Interface mutations in a minibinder against a CopG-family protein

The target was a ribbon-helix-helix protein of the CopG family from Desulfovibrio, possibly a single domain of it. Its binding site was mostly helical, with aromatic and aliphatic surfaces bordered by charged residues and interrupted by a short loop.

Target sequence: MAQTQISIDADMLARLDATSLANSVSREEALREAIDNYCEYDRWFRAKVEEGRKAYEEGRYVSNEEATRIAQERCAELRRMMSGGK

Starting binder, 92 residues: DSEEEIIEVLKELVKLLAPGIPGLIAQPKDLSPEELEPALKRIQKIIQELKDLLDEFKKDHGVNSEEVKRLQRALKRLARMFRRIAREIRRR

Modelled complex:
């Protein structure tokens, strides 16, 4: 397995080391987990964009205006519930 | 009685918005950022309203239940996704 080096800010390394200590893991394990989490999130994000693209191409995309209209109405209802619970 | 209903409505709102935000990128490429800006502003306002409602709920009912913590994390994830999508659109 090939290894390489990268330069990082001292402040970033200090934050990583403090977190690693609090979690009782090595610096290397914490870095590996951070990289895996970043890559997993990016994969998830790209899958969500592709789902949206396919829905649009197939005519299944709910309009932005309809979704935001529904959300605005529910937020107003929620405001009343929070005020009327007295 | 209404505490549980408020939490469930907030959860449903996060779920309602989550699929539509990536869909903004999927719109036809010939729409300019200026043409999409009203939609971005509407979504940003709703996300901010949800943050405000959650903050008010926590102030009124306590801040540390696991259900409230999960909801706060879900809302943060939604906001993060929106900021990335808006950035990508505005680069067009």
């Amino acid at each position: 397995m090939a290894q390489t080096q990268i330069s990082i800010d001292a402040d970033m390394l200090a934050r990583l080391d403090a977190t690693s200590l609090a979690n009782s893991v090595s610096r290397e394990e914490a870095l590996r987990e951070a990289i895996d989490n970043y890559c997993e999130y990016d994969r998830w994000f790209r899958a969500k964009v592709e789902e949206g693209r396919k829905a649009y191409e197939e005519g299944r995309y709910v309009s932005n205006e309809e979704a935001t209209r529904i959300a605005q109405e529910r937020c107003a209802e929620l405001r009343r519930m929070m005020s009327g619970g007295k | 009685d209404s505490e549980e209903e408020i939490i469930e409505v907030l959860k449903e709102l996060v779920k309602l918005l989550a699929p539509g935000i990536p869909g903004l990128i999927a719109q036809p490429k010939d729409l300019s950022p200026e043409e999409l800006e009203p939609a971005l502003k509407r979504i940003q306002k709703i996300i901010q309203e949800l943050k405000d409602l959650l903050d008010e709920f926590k102030k009124d009912h306590g801040v540390n239940s696991e259900e409230v913590k999960r909801l706060q994390r879900a809302l943060k994830r939604l906001a993060r996704m929106f900021r990335r999508i808006a950035r990508e659109i505005r680069r067009r």

All structures and binding outcomes here were predicted by computation, and none came from an assay. Each round introduced binder mutations into the parent sequence, the best design up to that point, and they were carried forward only where stated.

Round 1 tested I6M/Q27I. In binder helix 1, I6 lay against target L78, M81 and M82, while loop residue Q27 grazed target Y56, Y61 and N64. The variant ranked worse. It could not be placed reliably on the target, which left the cause unresolved.

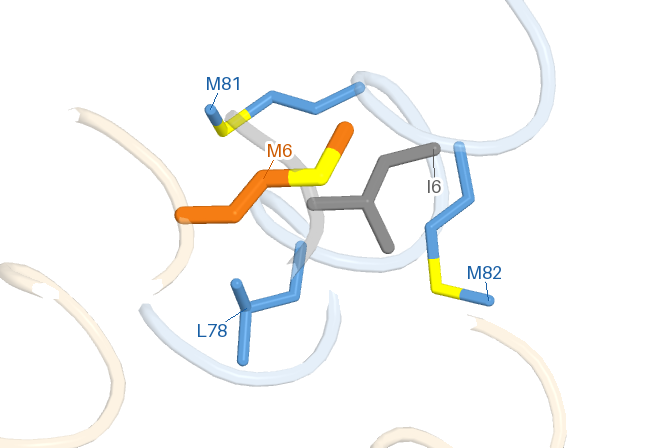
I6M beside target L78, M81 and M82, with the old side chain gray, the new one orange and target residues blue. Here and below, any dashes link polar atoms that lie close in one sampled model; a bond that most other predictions lack is treated as absent in the text.

Round 2 introduced I25D/L50K, where the old residues lightly touched target V49 and C75, respectively. The pair was computed to be unfavorable and gave no dependable pose. Charges may have been poorly suited to these nonpolar neighbors.

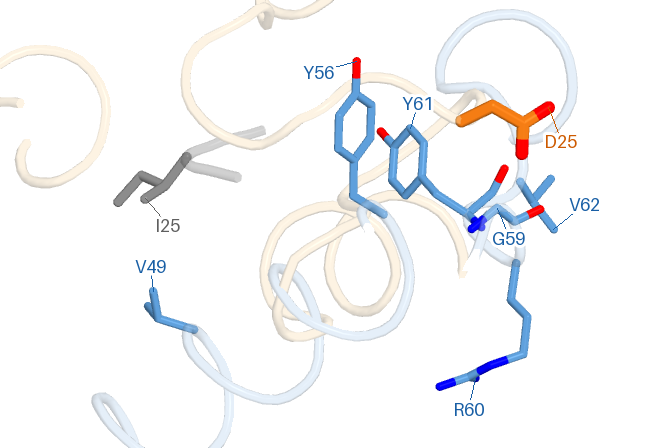
I25D overlaid on the parent pose, near target V49, Y56 and Y61.

In round 3, I46A/M81K altered a helix 2 contact with target T68, A71 and Q72 and a helix 3 contact with target W44 and F45. The variant underperformed in silico, and its placement was uncertain. Both mutations plausibly reduced hydrophobic packing.

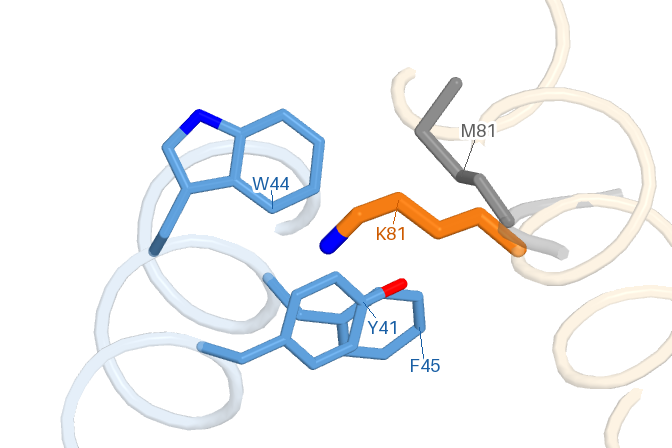
M81K overlaid on the parent pose, near target Y41, W44 and F45.

Round 4 combined I6L/R84H. Binder I6 occupied the patch around target L78, while R84 formed a salt bridge with target D42 and rested on F45, close to the like-charged R46. This design ranked worse and had no reliable pose. Histidine, being shorter and mostly neutral, may have been unable to keep the bridge.

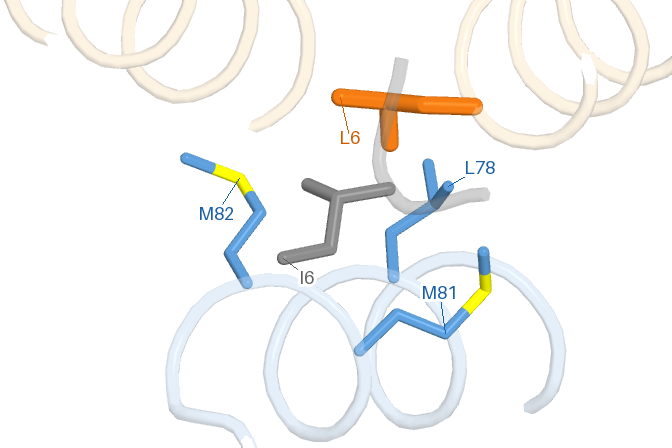
I6L beside target L78, M81 and M82.

Round 5 applied L13Y/R42L/R80M. Binder L13 had contacted target A71 and R74, R42 target T68, and R80 target Y41. The set was expected to hurt. Without a trustworthy model of the complex, no single cause could be identified.

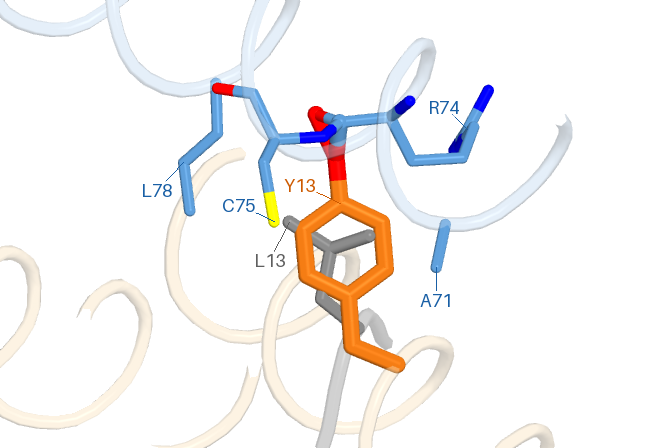
L13Y among target A71, R74, C75 and L78.

Round 6 made G23I/I25L in helix 1, where the old residues only brushed target G52 and V49, respectively. The variant ranked better and became the parent sequence. I23 now packed against target G52, Y56 and Y61, L25 settled onto target V49, and binder R42 gained a salt bridge to target E65. Isoleucine probably filled the space above the target glycine, although the two mutations were not separated.

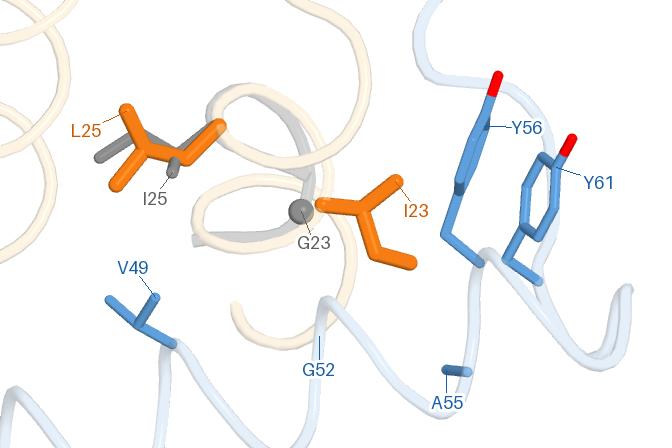
G23I/I25L with target V49, G52, Y56 and Y61.

In round 7, L10W/I43L replaced a leucine resting on target L78 and an isoleucine skimming target N64 and T68. It ranked far worse. W10 reached target L78 and M82, and L43 met target T68, but binder L16 lost target A67, L53 lost target C75, and the R42 bridge disappeared. The bulky indole may have displaced neighboring packing.

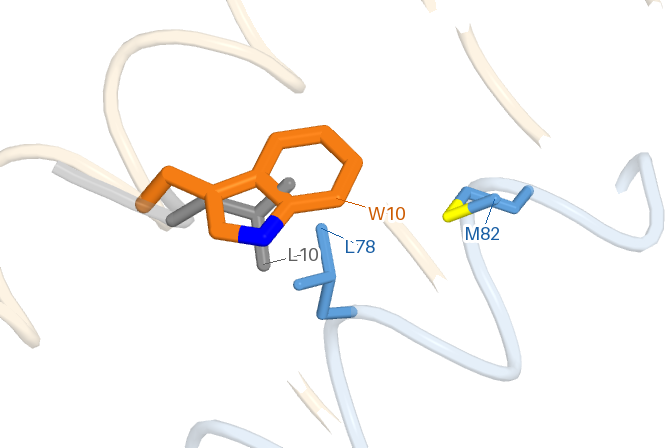
L10W beside target L78 and M82.

Round 8 tested L16F/I23L/R84Y. Binder L16 had covered target A67, I70 and A71, I23 target G52, Y56 and Y61, and R84 target D42 and F45. The combination was computed to be strongly unfavorable, with no credible pose. Altered side-chain shapes and the lost charge could each have contributed.

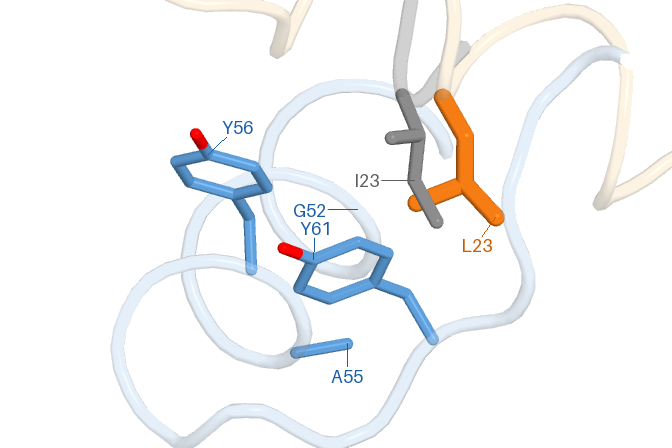
I23L near target G52, A55, Y56 and Y61.

Round 9 introduced A18I/G20N in helix 1. A18 had no stable target contact, and the G20 backbone hydrogen-bonded to target N64. The variant outperformed the parent sequence in silico and replaced it. I18 packed against target W44 and K48, while N20 hydrogen-bonded to target N64 and the V62 backbone and touched A67. Added nonpolar burial, a polar anchor on the target loop, or both likely explained the gain.

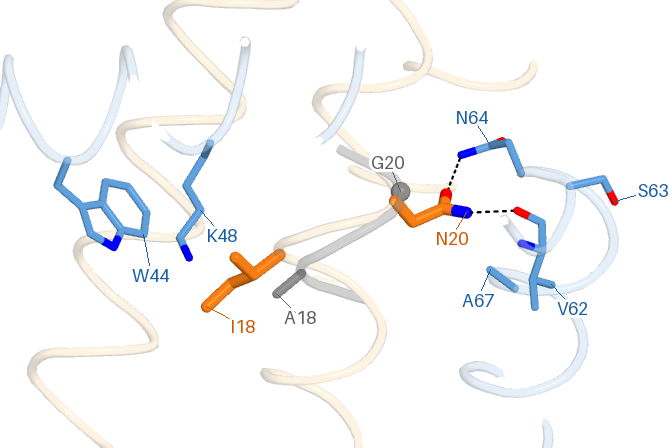
A18I/G20N with target W44, K48, V62, N64 and A67.

In round 10, L16S/A39K changed a contact with target A67 and I70 and a marginal one with target N64. The ranking was essentially unchanged. S16 made no stable contact and binder E12 lost its salt bridge to target R74, but K39 touched target N64 and paired with target E65. These losses and gains may have offset each other.

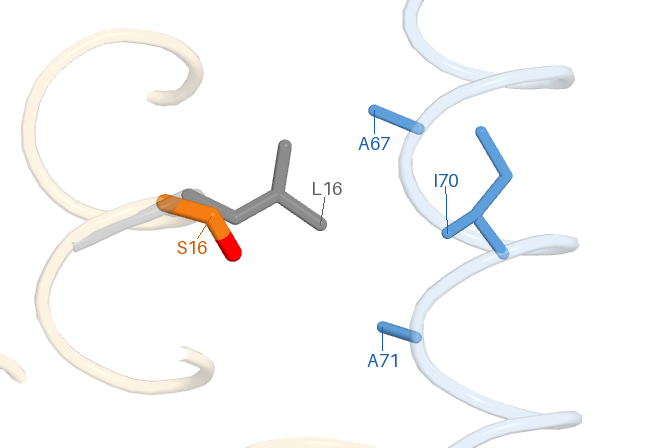
L16S near target A67, I70 and A71.

Round 11 combined N20D/L53A/M81L. Binder N20 had bonded to target V62 and N64, L53 had lain against target C75, L78 and R79, and M81 against target W44 and F45. The design ranked far worse and could not be positioned with confidence. Aspartate lacks the amide hydrogen-bond donor and alanine leaves space unfilled, so either might have been responsible.

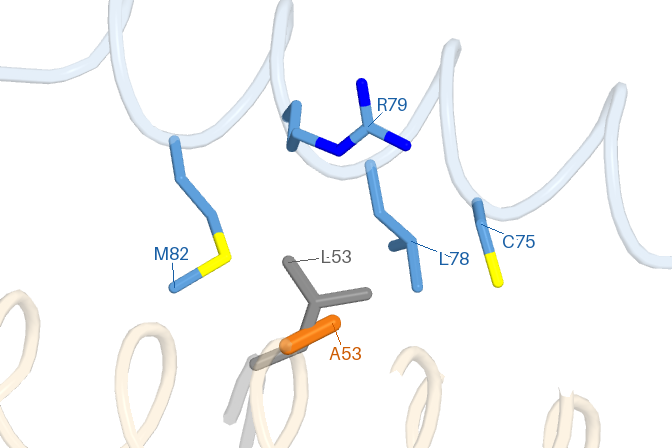
L53A overlaid on the parent pose, near target C75, L78, R79 and M82.

Round 12 applied E12W/L13D/P22Y to helix 1. E12 had paired with target R74, L13 had contacted target A71 and R74, and P22 target K48. These mutations were expected to hurt greatly, and no reliable complex emerged. Burying a carboxylate at position 13 was one plausible cost, and the two large rings another.

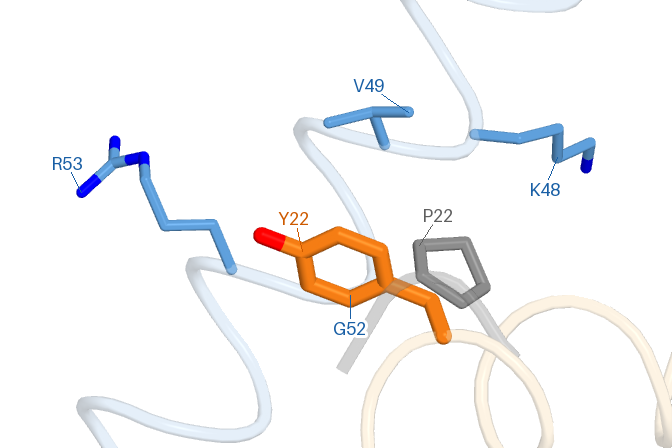
P22Y near target K48, V49, G52 and R53.

In round 13, I23Y/R84Y replaced the isoleucine over target G52, Y56 and Y61 and the arginine engaging target D42 and F45. The variant underperformed by a wide margin in silico. Both tyrosines kept the aromatic neighbors, but the G52 contact and the D42 bridge were lost, and binder L25 left target V49. This suggested that rings were poor substitutes for compact shape, positive charge, or both.

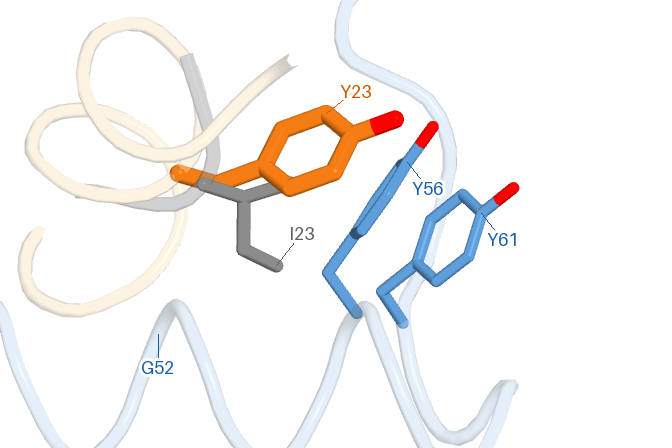
I23Y beside target G52, Y56 and Y61.

Round 14 tested L10I/P19D/E49D. Binder L10 had touched target L78, P19 had no steady partner, and E49 had contacted target C75 and bridged to R79. The set was computed to be favorable and became the parent sequence. I10 kept target L78, D49 kept only the bridge, and D19 formed a new salt bridge with target K48 despite the nearby target E51. That ion pair was a plausible source of the gain, but was not tested alone.

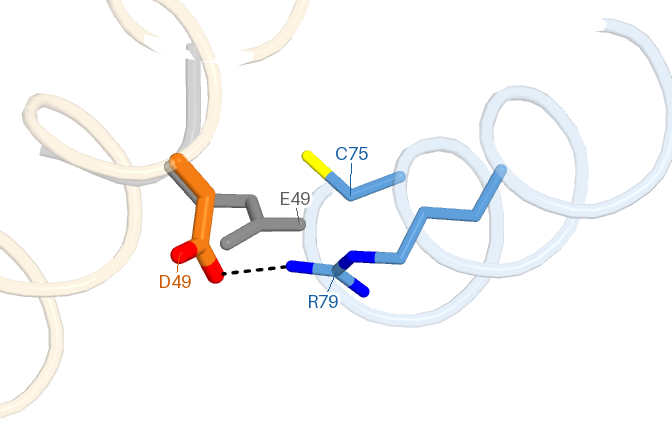
E49D beside target C75 and R79.

Round 15 introduced D30E/A39H/R80K. Loop residue D30 had no lasting contact, A39 grazed target N64, and R80 rested on target Y41. The variant ranked worse. E30 stayed free, H39 met target E65 and K80 retained target Y41, while binder N20 lost its bond to the target V62 backbone, possibly loosening the loop anchor.

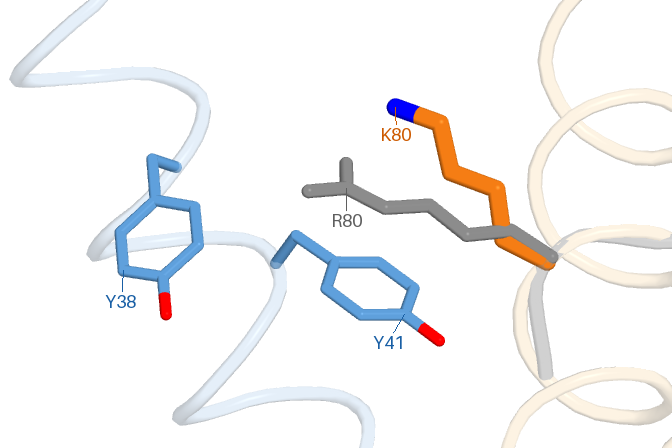
R80K beside target Y38 and Y41.

In round 16, A39H/M81L changed the alanine near target N64 and the methionine on target W44 and F45. The pair was computed to be about neutral. H39 hydrogen-bonded to target N64, and L81 kept both aromatic contacts while adding target K48 and a backbone bond to target Y41. Leucine apparently preserved the hydrophobic role of methionine.

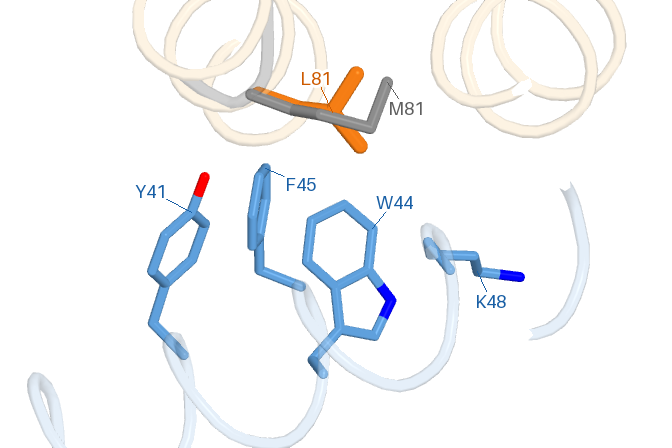
M81L among target Y41, W44, F45 and K48.

Round 17 made I46D/M81V, where I46 had spanned target T68, A71 and Q72 and binder M81 had covered target W44 and F45. It underperformed in silico. V81 retained both partners, whereas D46 kept only target A71. As in round 3, lost nonpolar bulk at position 46 was a likely cost, though position 81 changed both times.

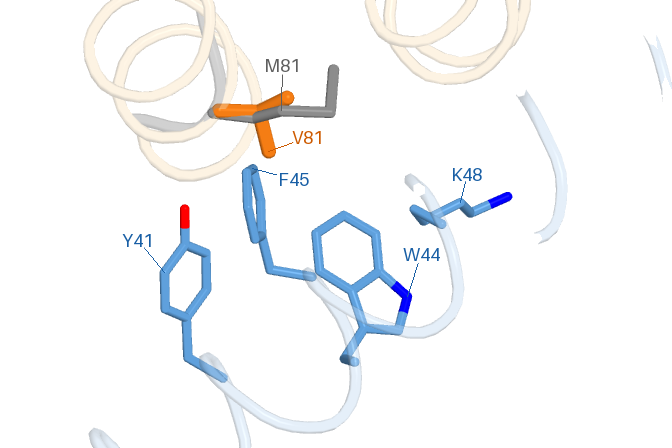
M81V among target Y41, W44, F45 and K48.

Round 18 combined L17M/A39H, at one position without steady contact and another just touching target N64. The design ranked about level with the parent sequence. M17 only brushed target T68 and A71, and H39 leaned on target N64, contacts that seemed to add little.

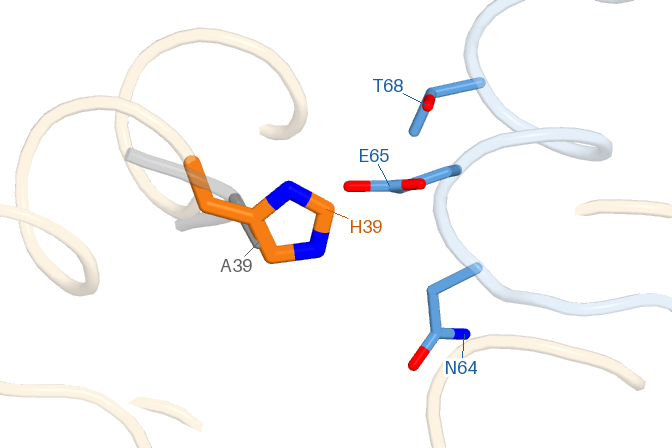
A39H near target N64, E65 and T68.

Round 19 tested P22I/A39H/M81L. Binder P22 had touched target K48, A39 had skimmed target N64, and M81 had covered target W44 and F45. The variant ranked worse, which implicated P22I because the other two mutations were neutral together in round 16. I22 reached target K48, E51 and G52, but binder I18 lost target W44 and D19 lost its salt bridge. Proline may have held this segment in a shape that supported its neighbors.

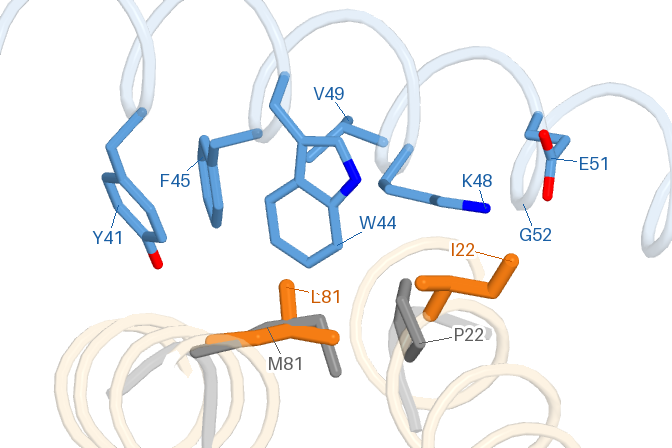
P22I and M81L with target W44, F45, K48, E51 and G52.

The best design came from round 14 and carried L10I/A18I/P19D/G20N/G23I/I25L/E49D. It ranked far better than the starting binder, and its interface was predicted with confidence.

Final sequence: DSEEEIIEVIKELVKLLIDNIPILLAQPKDLSPEELEPALKRIQKIIQDLKDLLDEFKKDHGVNSEEVKRLQRALKRLARMFRRIAREIRRR

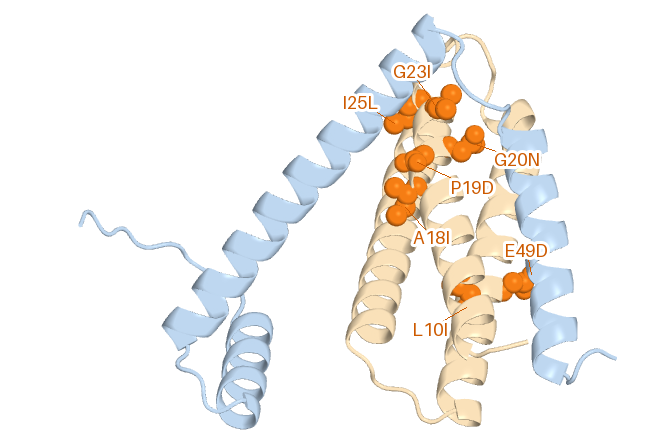
The final complex, with the target pale blue, the binder pale orange and side chains that differ from the start as orange spheres.

Overall, the predictions favored hydrophobic coverage from all three binder helices. Aliphatic residues at binder positions 6, 10, 13, 46, 50 and 53 lined the target helix from T68 to M82, and methionine or leucine at binder position 81 covered target W44 and F45. Every improvement involved binder positions 18 to 25. There the preferred design placed isoleucine on target W44, aspartate by target K48, asparagine at target V62 and N64, isoleucine over target G52 and leucine on target V49, and it retained binder P22. Further salt bridges joined binder E12, D49 and R84 to target R74, R79 and D42, respectively.

The predictions disfavored variants with charges at hydrophobic binder positions 13, 25, 46, 50 or 81, aromatic rings at 10 or 23, alanine at 46 or 53, or replacements of P22 or R84. Because mutations were made in groups, most of these preferences remained inferences about combinations.